Target: YdaS family helix-turn-helix protein from Paraburkholderia

Target sequence: MPKKTTRATDDDVQAGHAELRRAIILCGSRTELARRISVYRPCSAARIQQWQTRHMPVPPEFAPFISAAVSGRVTVDALCPDYGGWTLLREQFEIQDLNRESADA

Starting binder: SLLEGLRKLARMVKGAKTRKDAKAAIKEARKLRKALKKVKKGAKTEKDKFLYQFYYYAFIIIMYLLAKKLRKRGDAELEAQAIGVIRKVAADAQ

The two are predicted to dock like this:
């Protein structure tokens, strides 16, 4: 495979971090977000802080759990805008919105 | 195939109306977890790794939707079982 450019754009990284910050606010703290993520996969507040302070994308493998932690108020698409697989996934499995809250109660 | 298995699981979760339906979906999910683990272990190329991640995301999201449905119905026992499968798949991914 030829050497590929794997850098996410600065805009994509910043957008994802902004949405992670929104998830932290919705939970009230990094500690609470970490606790909720940890229902599914071990995650510390320190790990979340590393995502915020390093110039790296929010890890996509945590995106569904971050979204779940806030009941879909933050979407995987917003967390990881550079991952092109979300649309294909919805099409292949006939899922309307991966993190959509039910409009009806 | 794993793709077809996951499509079946998605249909089972979408159409799960009863406790029996949810139990059947969880049983299918446990079977698919084994297949997904094999795909991870055999993933050598970048294409293989992208495919594994795609199936991983699909599995997690489908099972999260089941867990959410079970929570809304107040079925804490089956919700815990669905979450347990998610936890095992997430652990397999590390």
């Amino acid at each position: 495979m030829p050497k590929k450019t794997t850098r996410a754009t600065d805009d994509d990284v910043q957008a994802g971090h902004a949405e992670l910050r929104r998830a932290i606010i919705l939970c009230g703290s990094r500690t609470e977000l970490a606790r909720r993520i940890s229902v599914y996969r071990p995650c510390s507040a320190a790990r979340i802080q590393q995502w915020q302070t390093r110039h790296m994308p929010v890890p996509p493998e945590f995106a569904p759990f971050i979204s779940a932690a806030v009941s879909g108020r933050v979407t995987v698409d917003a967390l990881c805008p550079d991952y092109g697989g979300w649309t294909l996934l919805r099409e292949q499995f006939e899922i309307q919105d991966l993190n959509r809250e039910s409009a009806d109660a | 195939s794993l793709l077809e298995g996951l499509r079946k699981l998605a249909r089972m979760v979408k159409g799960a109306k009863t406790r029996k339906d949810a139990k059947a979906a969880i049983k299918e999910a446990r079977k698919l977890r084994k297949a997904l683990k094999k795909v991870k272990k055999g993933a050598k190329t970048e294409k293989d790794k992208f495919l594994y991640q795609f199936y991983y995301y699909a599995f997690i999201i489908i099972m999260y939707l089941l867990a959410k449905k079970l929570r809304k119905r107040g079925d804490a026992e089956l919700e815990a079982q669905a979450i347990g499968v998610i936890r095992k798949v997430a652990a397999d991914a590390q």

All structures and binding changes described here are computed predictions, not measurements.

## Variant 1: I60F

Binder I60, in helix 3, rests against target P64 and F65. Note on I60F: predicted binding drops sharply. The ring also reaches target Y40 and A68, but binder I86 loses target F65 and binder I62 loses target F93. The extra bulk probably unsettles the surrounding packing.

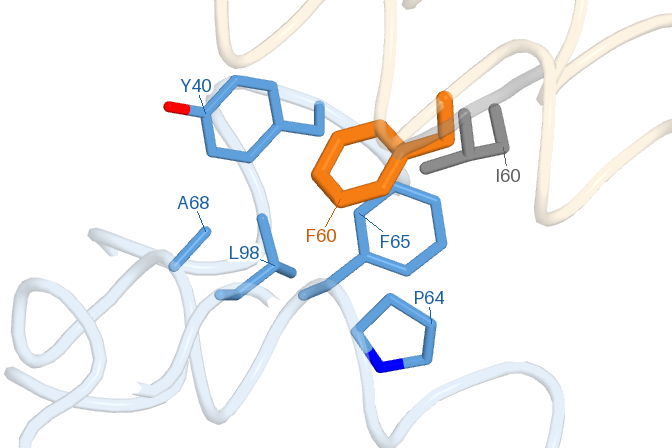
I60F (old side chain gray, new orange) with target Y40, P64, F65 and A68 (blue). In every panel, a dashed line is a polar contact in that particular model; the description keeps to bonds found in a majority of the models.

## Variant 2: Y56R

Let's talk about Y56R, which replaces a helix 3 tyrosine lying against target E61. It badly hurts predicted binding. Arginine forms a salt bridge with E61 but sits near the positive target R41, and binder I60 loses target P64. Arginine may fit poorly here, though the contacts do not establish charge as the cause.

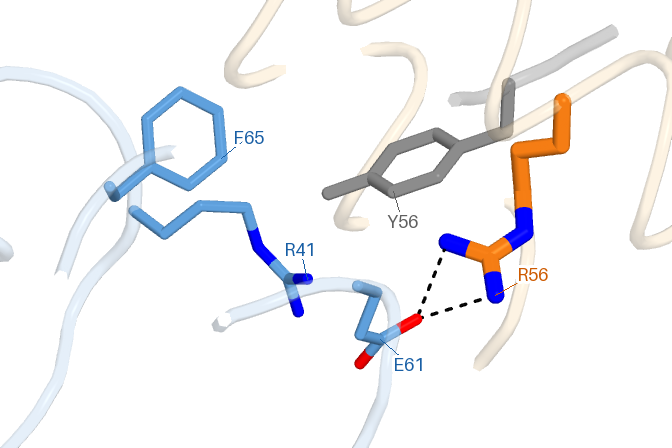
Y56R with target R41, E61 and F65.

## Variant 3: A58V, R87Y, A90L

Binder A58 touches target L89 and F93. In helix 4, R87 hydrogen-bonds to the target backbone at S38 and V39, and A90 meets target R41 and F65. The combined A58V, R87Y and A90L change seems to hurt modelled binding greatly. V58 keeps its partners, Y87 loses the V39 bond, and L90 loses F65. Crowding is plausible, but no mutation can be singled out.

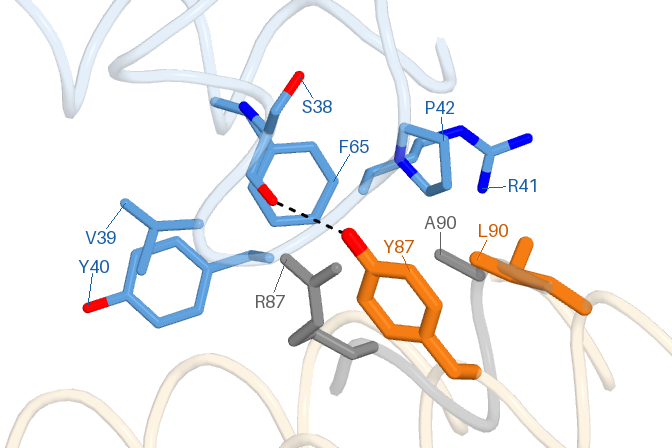
R87Y and A90L with target S38 through P42 and F65.

## Variant 4: A10V, L65I, R87S

Binder A10 grazes target F93, L65 grazes target I95 and L98, and R87 lies along target V39 and Y40. Compared with the baseline, the binder carrying A10V, L65I and R87S shows a large loss of predicted affinity. V10 gains packing on F93, while I65 stays peripheral. S87 still bonds to the target backbone but loses arginine's packing, and binder K68 loses its salt bridge to target E101. Either loss could contribute.

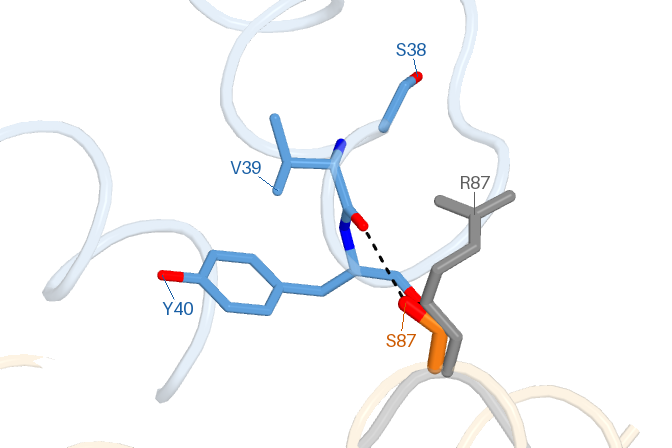
R87S with target S38, V39 and Y40.

## Variant 5: Y56S, Y57Q, I61V

Along binder helix 3, Y56 touches target E61, Y57 covers target P60, E61, Y83 and W86, and I61 meets target L89, I95 and L98. Y56S, Y57Q and I61V vs. the baseline: about equivalent in prediction, and not kept. S56 leaves the interface, Q57 only bonds to the P60 backbone, and V61 loses L89. New packing by binder Y64 and L65 may compensate.

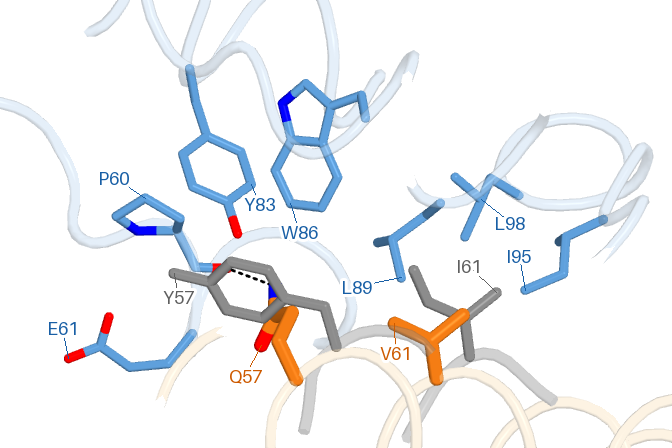
Y57Q and I61V with target P60, E61, Y83, W86, L89, I95 and L98.

## Variant 6: R7L, Y57V, R87S

Binder R7, in helix 1, bonds to the target Q92 backbone and leans on F93. Binder Y57 reaches target Y83 and W86, and R87 holds target S38 to Y40. Note on R7L, Y57V and R87S: predicted binding goes down. L7 and S87 make no hydrogen bonds to the target, and V57 falls short of both aromatic rings. The missing backbone bonds are a plausible cost.

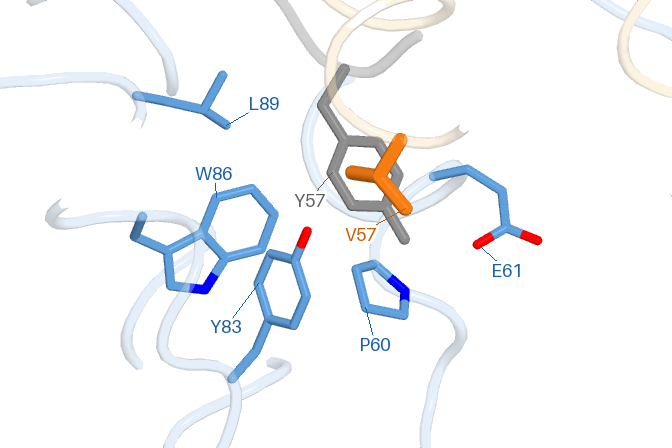
Y57V with target P60, E61, Y83 and W86.

## Variant 7: R87Q

Let's talk about R87Q, which alters only the arginine bonded to target S38 and V39. It leaves predicted binding about the same and is not kept. Glutamine retains the V39 backbone bond and packs against target Y40, suggesting that a long polar side chain suffices without a charge.

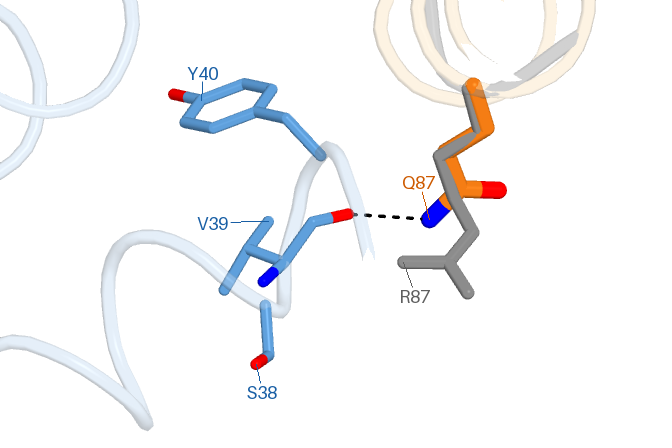
R87Q with target S38, V39 and Y40.

## Variant 8: I86V

Binder I86, in helix 4, sits against target Y40 and F65. The I86V change seems to hurt computed binding. Valine touches both rings but, being one carbon smaller, probably fills the space less well. Binder Y56 also loses target E61.

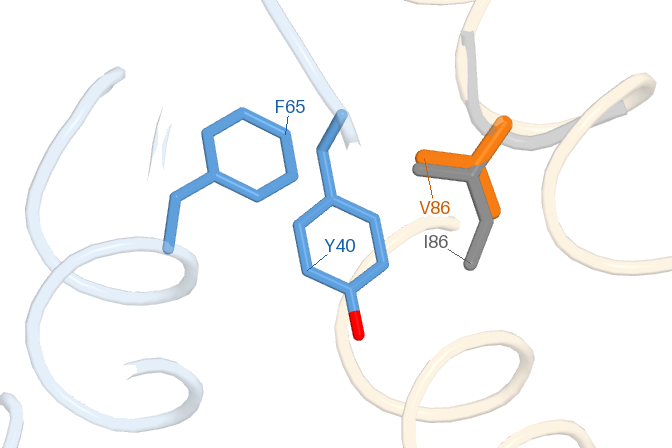
I86V with target Y40 and F65.

## Variant 9: Y64L, L65R, K68R

In binder helix 3, Y64 contacts target Y40 and A68, L65 skims target I95 and L98, and K68 pairs with target E101. Relative to the baseline, the binder carrying Y64L, L65R and K68R shows a gain in predicted affinity and becomes the new baseline. L64 adds target P64 and F65, while R65 packs against I95 and takes over the E101 salt bridge, leaving R68 only a light contact. Leucine may suit this hydrophobic patch better, but the credit cannot be divided.

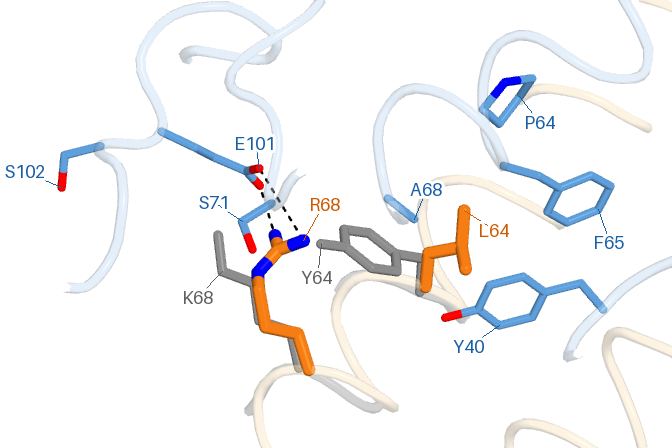
Y64L and K68R with target Y40, P64, F65, A68 and E101.

## Variant 10: Y56K, Y57L, L64G

Binder Y56 and Y57 both touch target E61, and L64 covers the patch around target F65. Y56K, Y57L and L64G vs. the baseline: roughly equivalent in predicted binding, so the baseline stands. K56 pairs with E61 near target R41, as arginine does, so repulsion alone is unlikely to explain Y56R. L57 trades E61 for target P64, and G64 has no stable contact. The contacts do not explain why removing L64 is tolerated, though the mutations may offset one another.

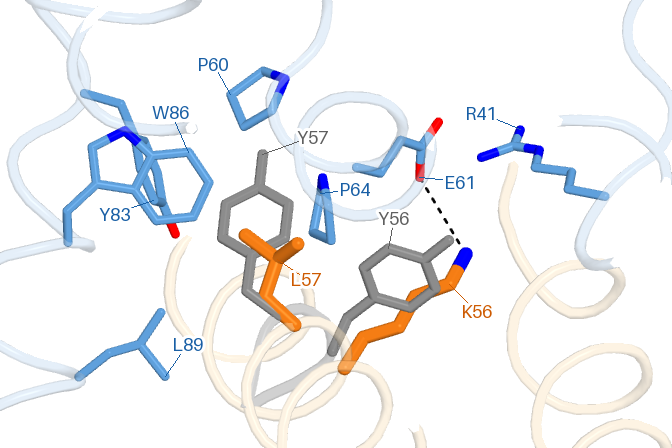
Y57L and Y56K with target R41, P60, E61, P64, Y83 and W86.

## Variant 11: A67I

Binder A67, in helix 3, has no consistent target contact. Note on A67I: predicted binding goes up, and the mutation joins the baseline. Isoleucine only brushes target Y40, but binder Y56 gains a hydrogen bond to target R41 and binder R68 settles against target R100. The benefit may be indirect, through how the helix sits.

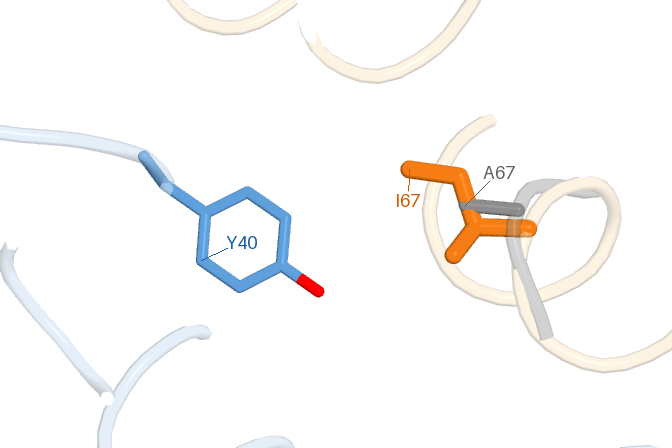
A67I with target Y40.

## Variant 12: Q53Y, I67W, R87S

Let's talk about Q53Y, I67W and R87S. Binder Q53 has no stable partner, I67 brushes target Y40, and R87 packs against that ring while bonding to the nearby backbone. Together the mutations hurt predicted binding. Neither new aromatic adds a contact, S87 bonds only to the Y40 backbone, and binder I83 loses Y40. Thinner packing around that ring is a possible cause.

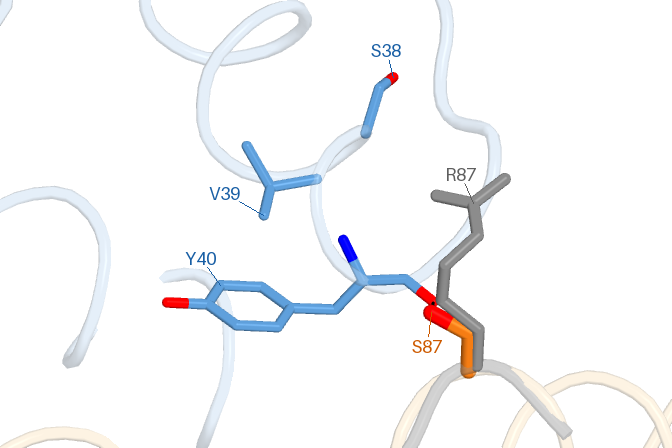
R87S with target S38, V39 and Y40.

## Variant 13: R11Q, A58V, R68Y

Binder R11 has no stable partner, A58 faces target L89 and F93, and R68 bonds to the target N99 backbone while touching R100 and E101. The R11Q, A58V and R68Y change seems to hurt predicted binding severely. Q11 skims target E94, V58 keeps its partners, and Y68 only grazes target S71 and E101. Releasing this loop may matter, as may valine's bulk, which variant 3 shares.

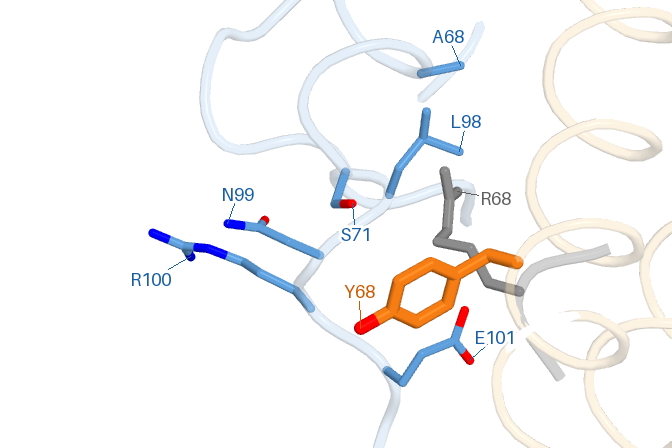
R68Y with target S71, N99, R100 and E101.

## Variant 14: R7L

Binder R7 now hydrogen-bonds to both the backbone and side chain of target Q92 and rests on F93. Against the baseline, the binder carrying R7L shows a loss of predicted affinity. Leucine touches both residues but cannot make the bonds, which likely accounts for the loss.

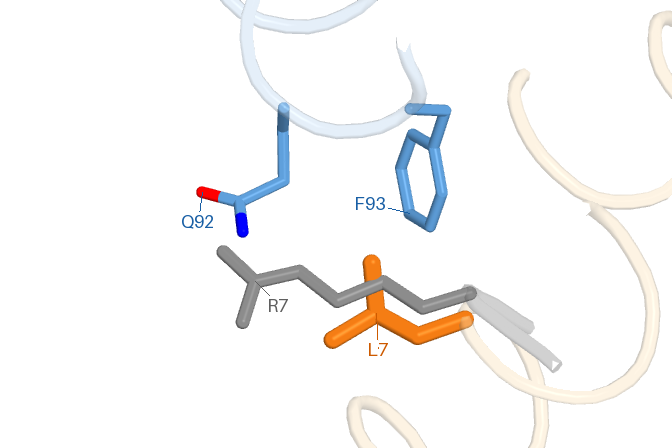
R7L with target Q92 and F93.

## Variant 15: R65I

Binder R65 lies against target I95. R65I vs. the baseline: about equivalent in modelled binding, so arginine stays. Isoleucine only skims target I95, Q96, L98 and E101, but binder I61 and I62 pick up I95, perhaps making up the difference.

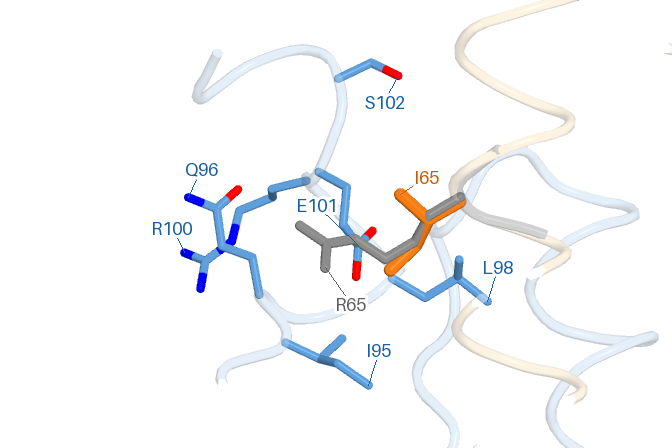
R65I with target I95, Q96, L98 and E101.

## Variant 16: R7Q, F50E, Y57I

Binder R7 bonds to target Q92, F50 in helix 3 touches target Y83, and Y57 covers target P60, E61, Y83 and W86. Note on R7Q, F50E and Y57I: predicted binding goes up, and all three are kept. Q7 preserves the hydrogen bonds, I57 keeps tyrosine's partners, and E50 leaves the interface. Binder Q53 gains a hydrogen bond to E61. That bond or a more compact fit at 57 may help, but neither is isolated.

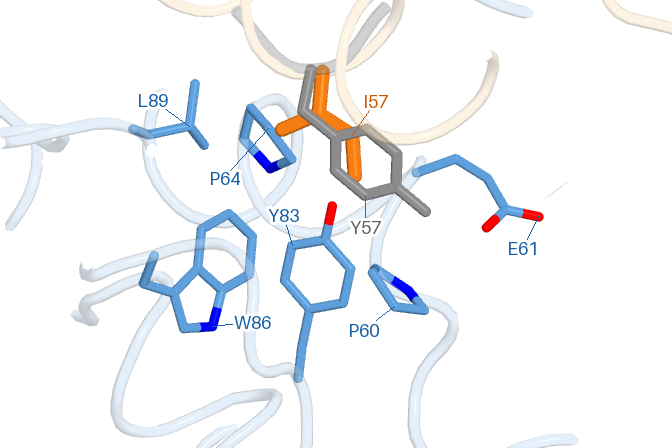
Y57I with target P60, E61, Y83 and W86.

## What the predictions favor

The best design carries R7Q, F50E, Y57I, Y64L, L65R, A67I and K68R. It has a confidently modelled interface and is predicted to bind far better than the start.

Its sequence: SLLEGLQKLARMVKGAKTRKDAKAAIKEARKLRKALKKVKKGAKTEKDKELYQFYYIAFIIIMLRLIRKLRKRGDAELEAQAIGVIRKVAADAQ

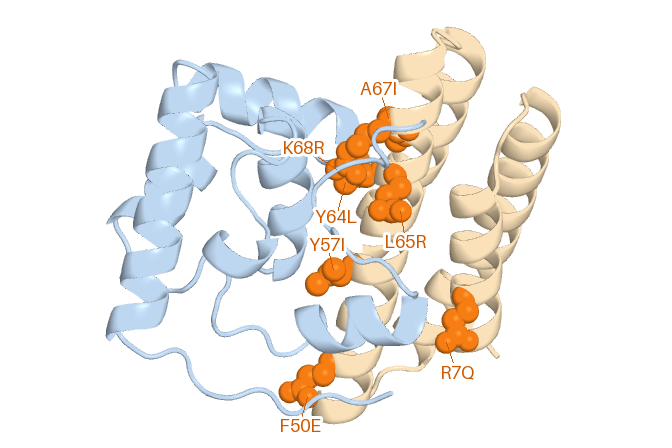
The final complex, with the target pale blue, the binder pale orange and side chains changed from the start as orange spheres.

The predictions favor medium-sized aliphatic side chains over the target patch of Y40, P64, F65 and A68. Single mutations support isoleucine at binder 60, 67 and 86, while the case for L64 rests on a combined change. Target F93 anchors a second patch, surrounded by binder L3, L6, A10, F54, A58 and I62. Binder 57 needs no ring, since isoleucine covers target P60, Y83 and W86.

Around these patches, the predictions favor long hydrogen-bonding side chains: arginine or glutamine at binder 7 for target Q92, and at binder 87 for the target backbone near V39. Arginine at binder 68 appears to suit the target loop at N99 and R100, while binder 65 accepts arginine or isoleucine.

The predictions argue directly against I60F, Y56R, I86V and R7L. A58V and R87S appear only in variants with weaker predicted binding, but always alongside other mutations, so the case for avoiding them is less certain.